Interviewer: The target is a DUF5615 domain-containing protein from Thermus, and the binder is a nanobody, each numbered sequentially along its chain.

Target: MRLLLDENVERALFLGLKRRHPGLDVVRVVDVGLGGRSDAEVLEWAAREGRVLVSRDHATLSAEAARRIEEGRPMSGLILLRRGVGVGRILEDLELLLTAARPGELENAILYLPF

Starting design: EVQLVESGGGLVQPGGSLTLSCAASGSSFRIYEAAWYRQAPGKKRELVAGIINSGLTIYADSVKGRFTISRDNAKNSVYLQMNSLRAEDTAVYYCAVEDESDDEDLHWGQGTLVTVSS

This is the structural model for those sequences.
């Protein structure tokens, strides 16, 4: 699984993933030149790269992702992080997902963590 | 509003089996994402198993190979098949569901008690 972390995702989550899973392919939106871009632009880039997008932006991003799926444009997956939940709890559930999901299994899925 | 009805709990001997059910009702409610949690006395509520709309399942390590989560979309229901039960599985089991309405809130059942005792 290849991840893209949106601007609003805590640096602590990124660093925790890298420390606990050094072989994991994870990048941040700010590190690939997508800072300040629209939700549509970020989703399109993630799809072209085959990356699952992780974000705290629920309202606009989920609507844009849903519209994309309805229009028949592929998406590698979207993980939305529930408000008020700390990085440690999110890491636990994300690690379970990383071990359970096979490549492409999150295609066109929108899901919320923690479970 | 949304109503969650859990059932299937009870007293069982070690090595036994139980099936927990969680039925969701409401005029527009449809299960999008679901999970089973459990809470033993004096312990934090912990994730047991989860299932997403694509059918992908996840399990806590303590229950892998013994428990199976499943769903029946026609009945708007989620199930937890528990096999090879152990004393440490004794807990109140809760279902938690998210509907398709893009609601950020989880909906929780009232809980069903599972007791594993010889």
């Amino acid at each position: 699984m290849r991840l893209l972390l949106d601007e609003n995702v805590e640096r602590a989550l990124f660093l925790g993933l890298k420390r606990r899973h050094p072989g994991l392919d994870v990048v941040r939106v700010v590190d690939v030149g997508l800072g300040g871009r629209s939700d549509a632009e970020v989703l399109e880039w993630a799809a072209r790269e085959g990356r699952v997008l992780v974000s705290r932006d629920h309202a606009t991003l989920s609507a844009e992702a849903a519209r994309r799926i309805e229009e028949g444009r592929p998406m590698s997956g979207l993980i939305l992080l529930r408000r008020g939940v700390g990085v440690g709890r999110i890491l636990e559930d994300l690690e379970l997902l990383l071990t359970a999901a096979r490549p492409g299994e999150l295609e066109n899925a929108i899901l919320y963590l923690p479970f | 509003e949304v109503q969650l009805v859990e059932s299937g709990g009870g007293l069982v001997q070690p090595g036994g089996s139980l099936t927990l059910s969680c039925a969701a009702s409401g005029s527009s409610f449809r299960i999008y994402e679901a999970a089973w949690y459990r809470q033993a006395p004096g312990k934090k509520r912990e994730l047991v198993a989860g299932i997403i709309n694509s059918g992908l399942t996840i399990y806590a390590d303590s229950v892998k190979g013994r428990f199976t989560i499943s769903r029946d979309n026609a009945k708007n229901s989620v199930y937890l098949q528990m096999n090879s039960l152990r004393a440490e599985d004794t807990a109140v089991y809760y279902c938690a569901v998210e509907d398709e309405s893009d609601d950020e809130d989880l909906h929780w059942g009232q809980g069903t008690l599972v007791t594993v005792s010889s």

Where do they meet?

Designer: Every structure and outcome here is a computer prediction, with nothing measured experimentally. The site spans the target's strand around I110 to Y112, its terminal F115, a helix carrying L96 to A100, and loops bearing R82 and E105. Binder E33, A35, Y37, L47, I52, I58 and L106 surround target F115, while binder E33 and E98 form salt bridges with target R82.

Interviewer: Would I52Q, in CDR2, be preferred over the starting design?

Designer: No, the start is predicted to bind better. Isoleucine rests against target L111 and F115, a greasy patch that probably suits polar glutamine poorly. The mutant has no reliable pose.

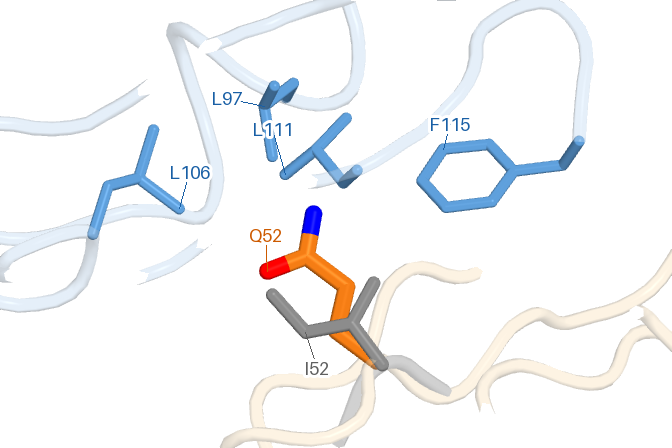
I52Q overlaid on the earlier pose, with the old side chain gray, the new orange, and target residues including L111 and F115 blue. Each close-up shows one of several predicted models, with close polar atoms joined by dashes; a bond that most other predictions lack is treated as absent in the text.

Interviewer: How does A35F with T57H compare?

Designer: It probably underperforms, and its placement is uncertain. Binder A35 contacts target F115, while binder T57 only grazes target A100. Phenylalanine may crowd F115, but neither mutation is isolated.

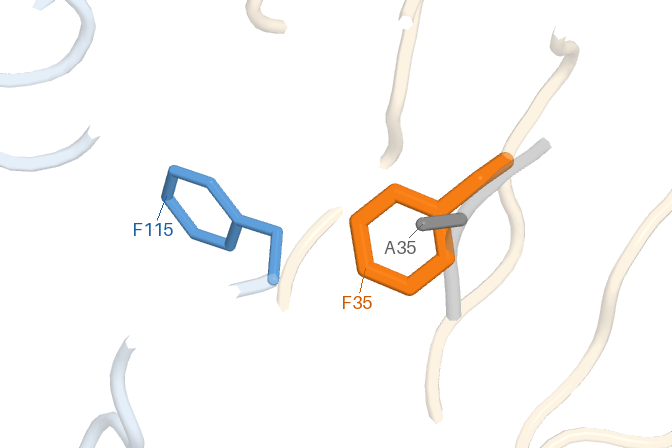
A35F beside target F115.

Interviewer: Does S54Y with D102W gain or lose affinity?

Designer: It loses predicted affinity. Binder S54 just reaches target E105, and binder D102 brushes target S62 and Y112. Large rings may not fit these margins, though no dependable pose confirms that.

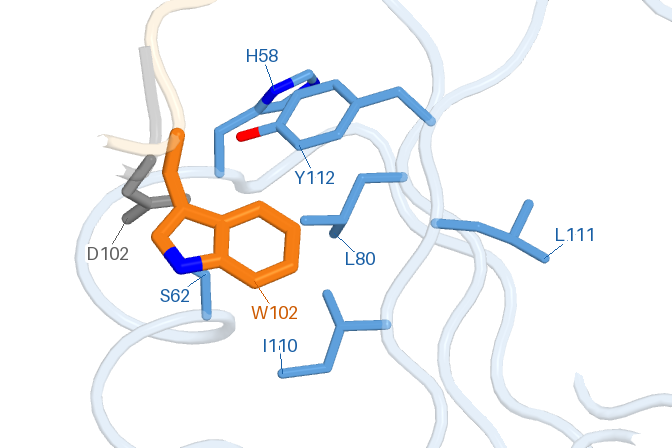
D102W near target H58, S62 and Y112.

Interviewer: Would L56D be preferred?

Designer: No, the start is expected to bind better. Leucine lies against target A101 and E105. The mutant cannot be placed confidently, but aspartate would plausibly repel that glutamate.

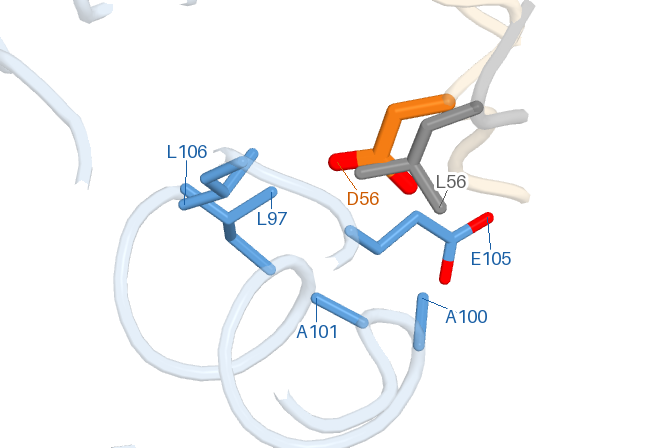
L56D overlaid on the earlier pose, near target A101 and E105.

Interviewer: How does the opposite charge, L56K, fare?

Designer: It probably underperforms too, again without a clear pose. Repulsion cannot explain both results, so I infer that leucine's nonpolar packing matters.

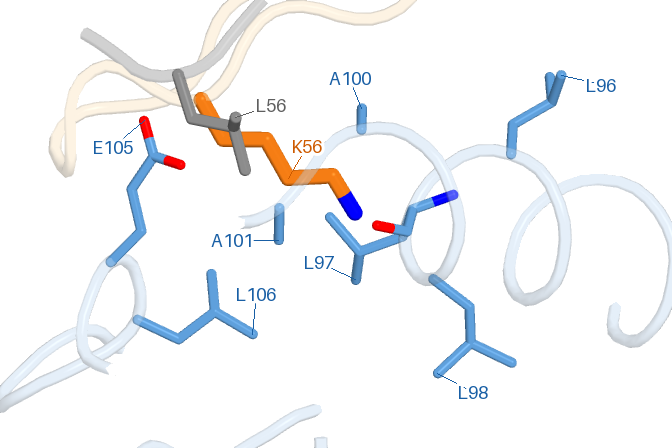
L56K overlaid on the earlier pose, near target A100, A101 and E105.

Interviewer: What happens to affinity with I52F and L56F together?

Designer: It falls in the prediction. The original side chains cover target L111, F115, A101 and E105. Rigid rings may fit there badly despite being hydrophobic, but the pose is unresolved and either could be responsible.

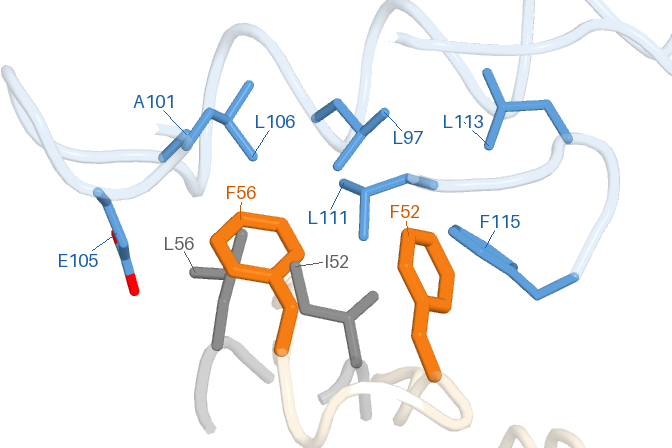
I52F and L56F among target A101, E105, L111 and F115.

Interviewer: Would L106W, in the binder's CDR3, be preferred?

Designer: No, modelled binding favors the start. This leucine touches target R82 and F115, where tryptophan may be too bulky. No trustworthy pose emerges.

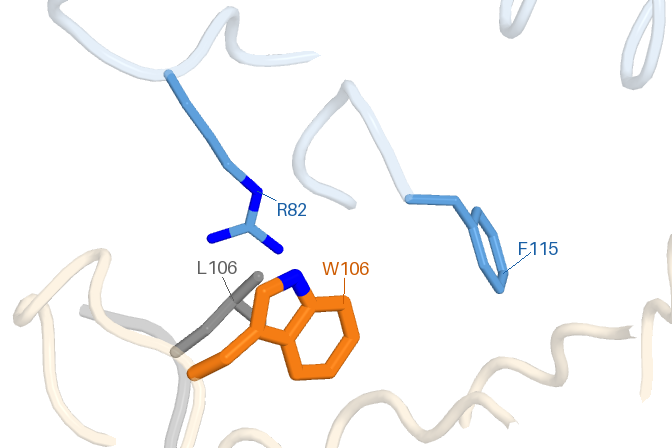
Binder L106W beside target R82 and F115.

Interviewer: How do you rate E33V, in CDR1?

Designer: It probably underperforms. Glutamate pairs with target R82 and hydrogen-bonds to the backbone of target Y112. Valine's side chain can do neither, and the mutant's placement is uncertain.

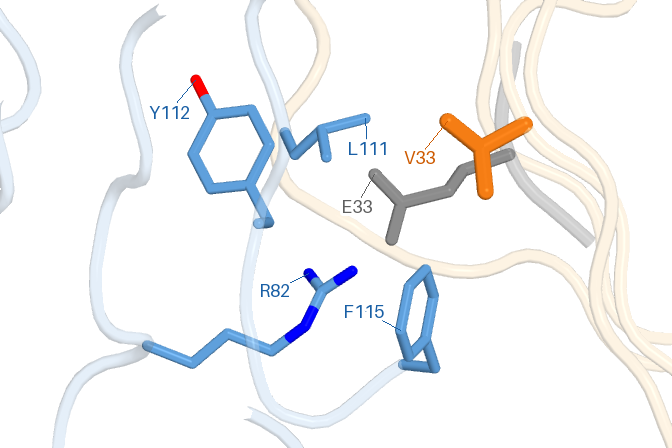
E33V near target R82, L111, Y112 and F115.

Interviewer: Does E33Q with S54N gain or lose affinity?

Designer: It gains a great deal of predicted affinity and becomes the current lead. Binder Q33 keeps the hydrogen bond and packing with target Y112, while giving up the salt bridge and its contacts with target L111 and F115. Binder N54 hydrogen-bonds to the backbone of target E105, which serine hardly reached. Amides suit backbone bonding, but I cannot divide the credit.

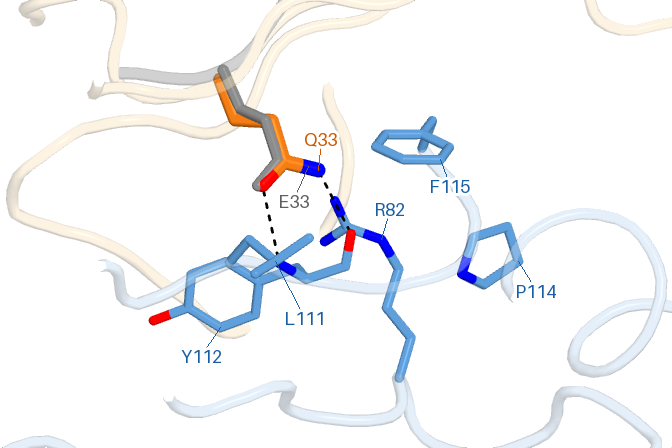
E33Q near target R82, Y112 and F115.

Interviewer: Would I58M be preferred over that lead?

Designer: No, the current lead is predicted to bind far better. Methionine retains contact with target L97, A100 and F115 but loses L96, although binder Q33 now reaches target F115. Isoleucine's branched shape probably fits this helix better.

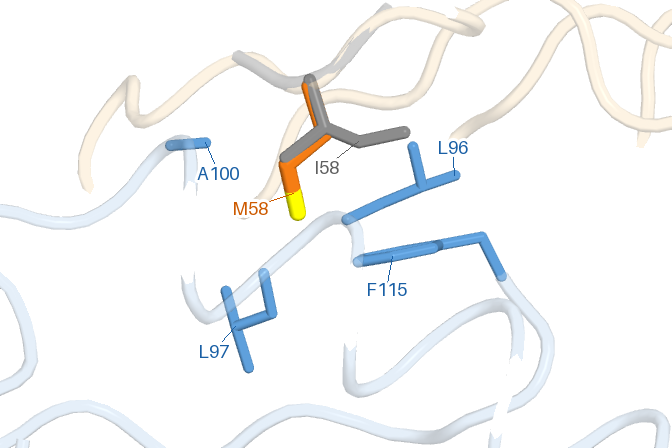
I58M against target L96, L97, A100 and F115.

Interviewer: How does Q33I with E98F compare?

Designer: It probably underperforms badly, with no credible pose. The pair removes the side chains that bond to target Y112's backbone and pair with target R82. Either loss, or the added bulk, might contribute.

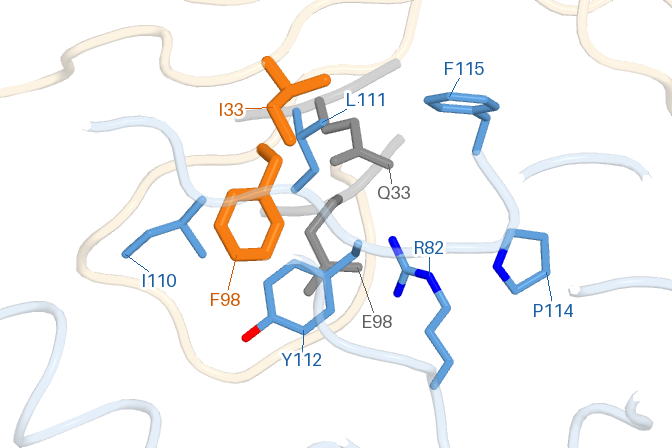
Q33I and E98F near target R82, Y112 and F115.

Interviewer: Does Q33V alone gain or lose affinity?

Designer: It loses heavily in the prediction. Valine touches target F115 but forfeits the bond to target Y112. Binder Y32 also loses its packing with Y112, and binder A35 and I52 theirs with F115. New contacts, from binder L56 to target A100 and binder D103 to target Y112, apparently cannot compensate. Both valine mutants suggest this position needs a hydrogen-bonding side chain.

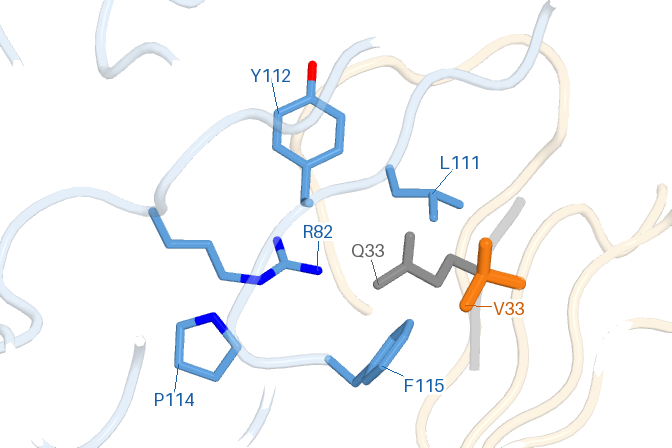
Q33V near target L111, Y112 and F115.

Interviewer: Would L56D with E104Y be preferred?

Designer: No, the current lead should bind far better, by prediction. Binder D56 loses target A101, and binder N54 loses its bond to target E105. Binder E104 only skims target R83 in the lead, whereas tyrosine contacts target Y112 and bonds through its backbone to target R82. Other contacts appear too. I suspect L56D, given its earlier result, but E104Y is not isolated.

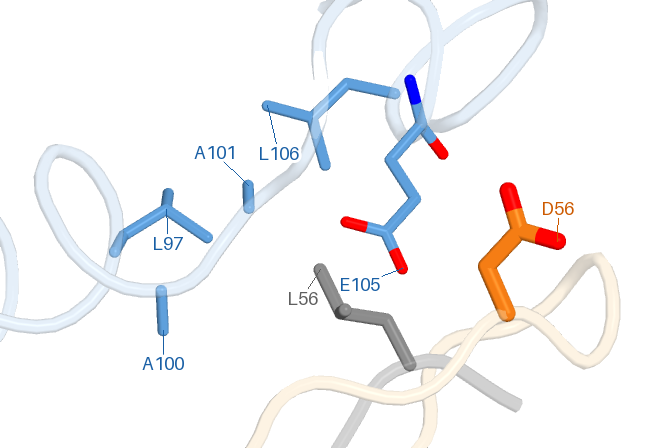
L56D near target A100, A101 and E105.

Interviewer: How does D103I, in CDR3, affect the binder?

Designer: It probably matches the current lead and is not kept. Both side chains lean on target Y112, suggesting that the charge matters little.

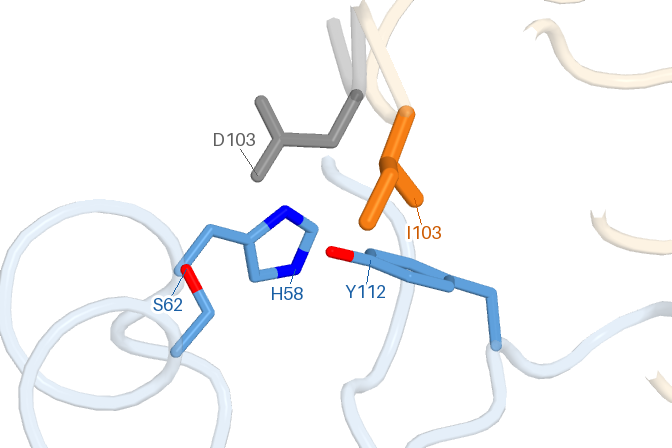
D103I near target H58, S62 and Y112.

Interviewer: Does N54P with L56Y gain or lose affinity?

Designer: Computed affinity drops sharply, and the pose is unresolved. Proline cannot reproduce asparagine's bond to target E105, and tyrosine may crowd leucine's place beside target A101. Their effects cannot be separated.

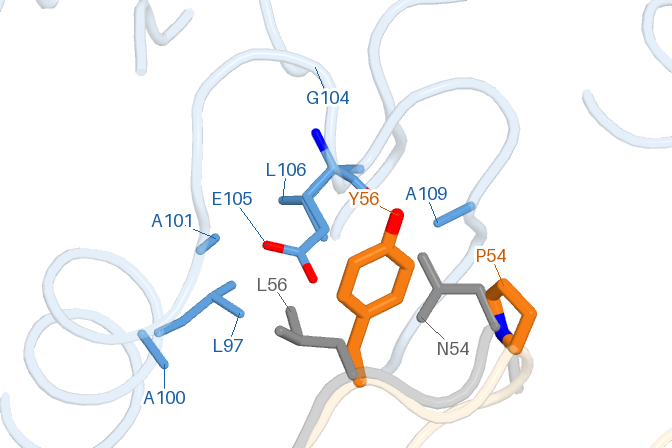
N54P and L56Y overlaid on the earlier pose, near target A101 and E105.

Interviewer: Would Y32M, in CDR1, be preferred?

Designer: No, neither is predicted to bind better, so tyrosine stays. Methionine keeps contact with target Y112 but loses the packing and backbone bond with target I110. Binder E104 gains a salt bridge to target R83, perhaps offsetting that.

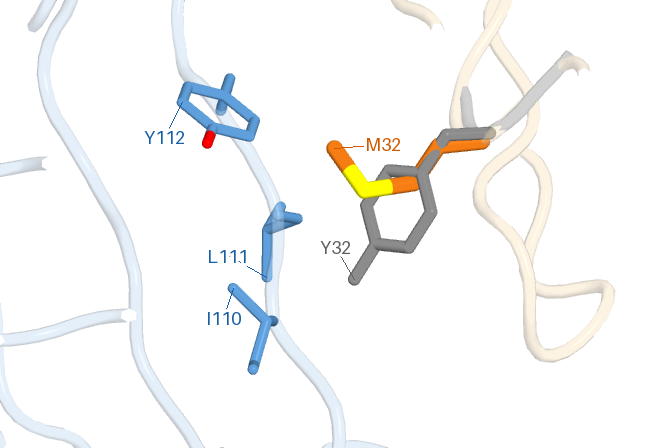
Y32M beside target I110, L111 and Y112.

Interviewer: How does T57I, in CDR2, compare?

Designer: It probably underperforms. Either residue scarcely meets target A100, while binder Q33 and E104 gain contacts with target F115 and R83, respectively. The contacts do not explain this loss.

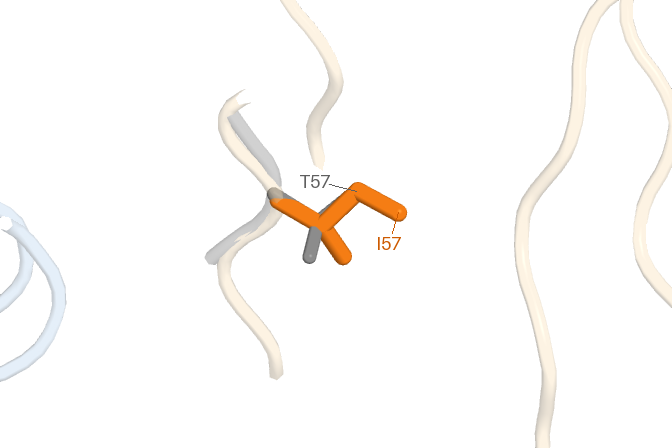
T57I, with no target residue close enough to draw.

Interviewer: Does D103P gain or lose affinity?

Designer: It gains predicted affinity and becomes the current lead. Proline still rests on target Y112, and binder E98 adds packing against target R82. Since isoleucine makes no difference here, proline's restraint of the loop is a likelier reason than charge removal.

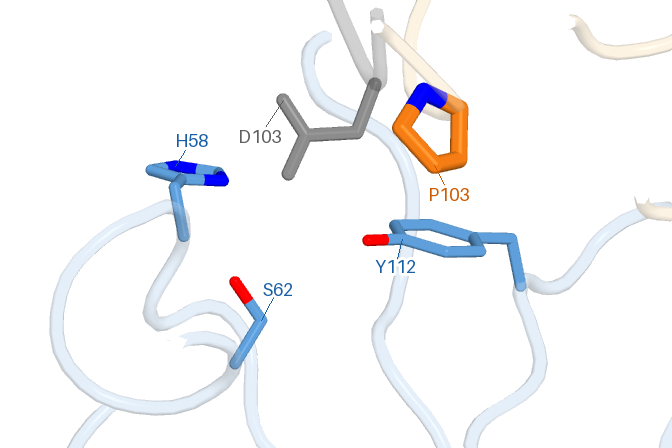
D103P near target H58, S62 and Y112.

Interviewer: Would E98S, in CDR3, be preferred?

Designer: Yes, it is predicted to bind better and is kept. Serine makes no lasting target contact, giving up the salt bridge to R82 and packing on R82 and Y112. However, binder E104 gains a backbone hydrogen bond to target R82. A smaller residue may let the loop settle more favorably.

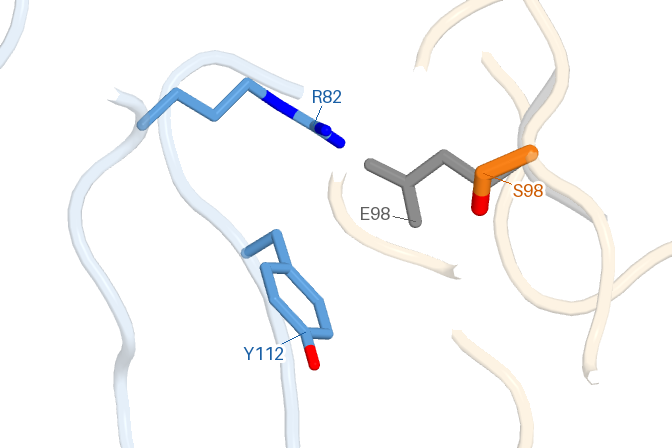
E98S near target R82 and Y112.

Interviewer: Which design ranks best overall?

Designer: The one carrying E33Q, S54N, E98S and D103P. Its predicted binding is far better than the start's, with a confidently modelled interface.

Final design: EVQLVESGGGLVQPGGSLTLSCAASGSSFRIYQAAWYRQAPGKKRELVAGIINNGLTIYADSVKGRFTISRDNAKNSVYLQMNSLRAEDTAVYYCAVSDESDPEDLHWGQGTLVTVSS

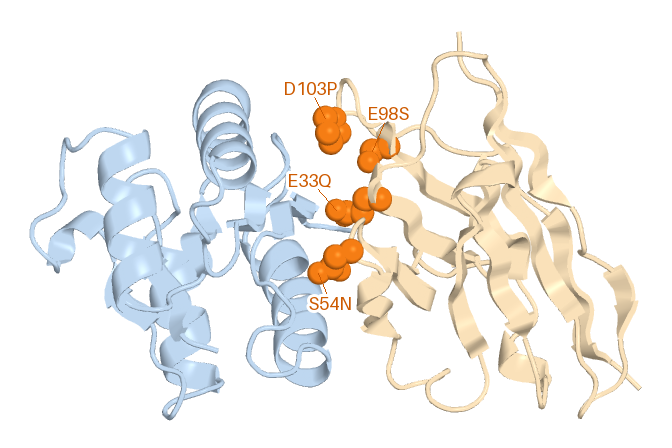
The final complex, with the target pale blue, the binder pale orange and side chains that differ from the start as orange spheres.

Interviewer: What does this target want from a binder?

Designer: The predictions favor a close-fitting hydrophobic cradle for target F115, built from binder A35, Y37, L47, I52 and I58, with binder L56 against target A101. Branched aliphatic side chains fare best at binder positions 52, 56 and 58.

Around that core, they favor hydrogen bonds to the target's backbone, from the amides of binder Q33 and N54. In CDR3, they favor small serine at 98 and proline at 103, with binder E104 engaging target H58, R82 and R83. The best design does without both original salt bridges to target R82.

On the binder, the predictions argue against valine at 33, glutamine at 52, either charge at 56, isoleucine at 57 and methionine at 58. Every mutant that adds an aromatic ring also ranks lower, although only L106W isolates that change.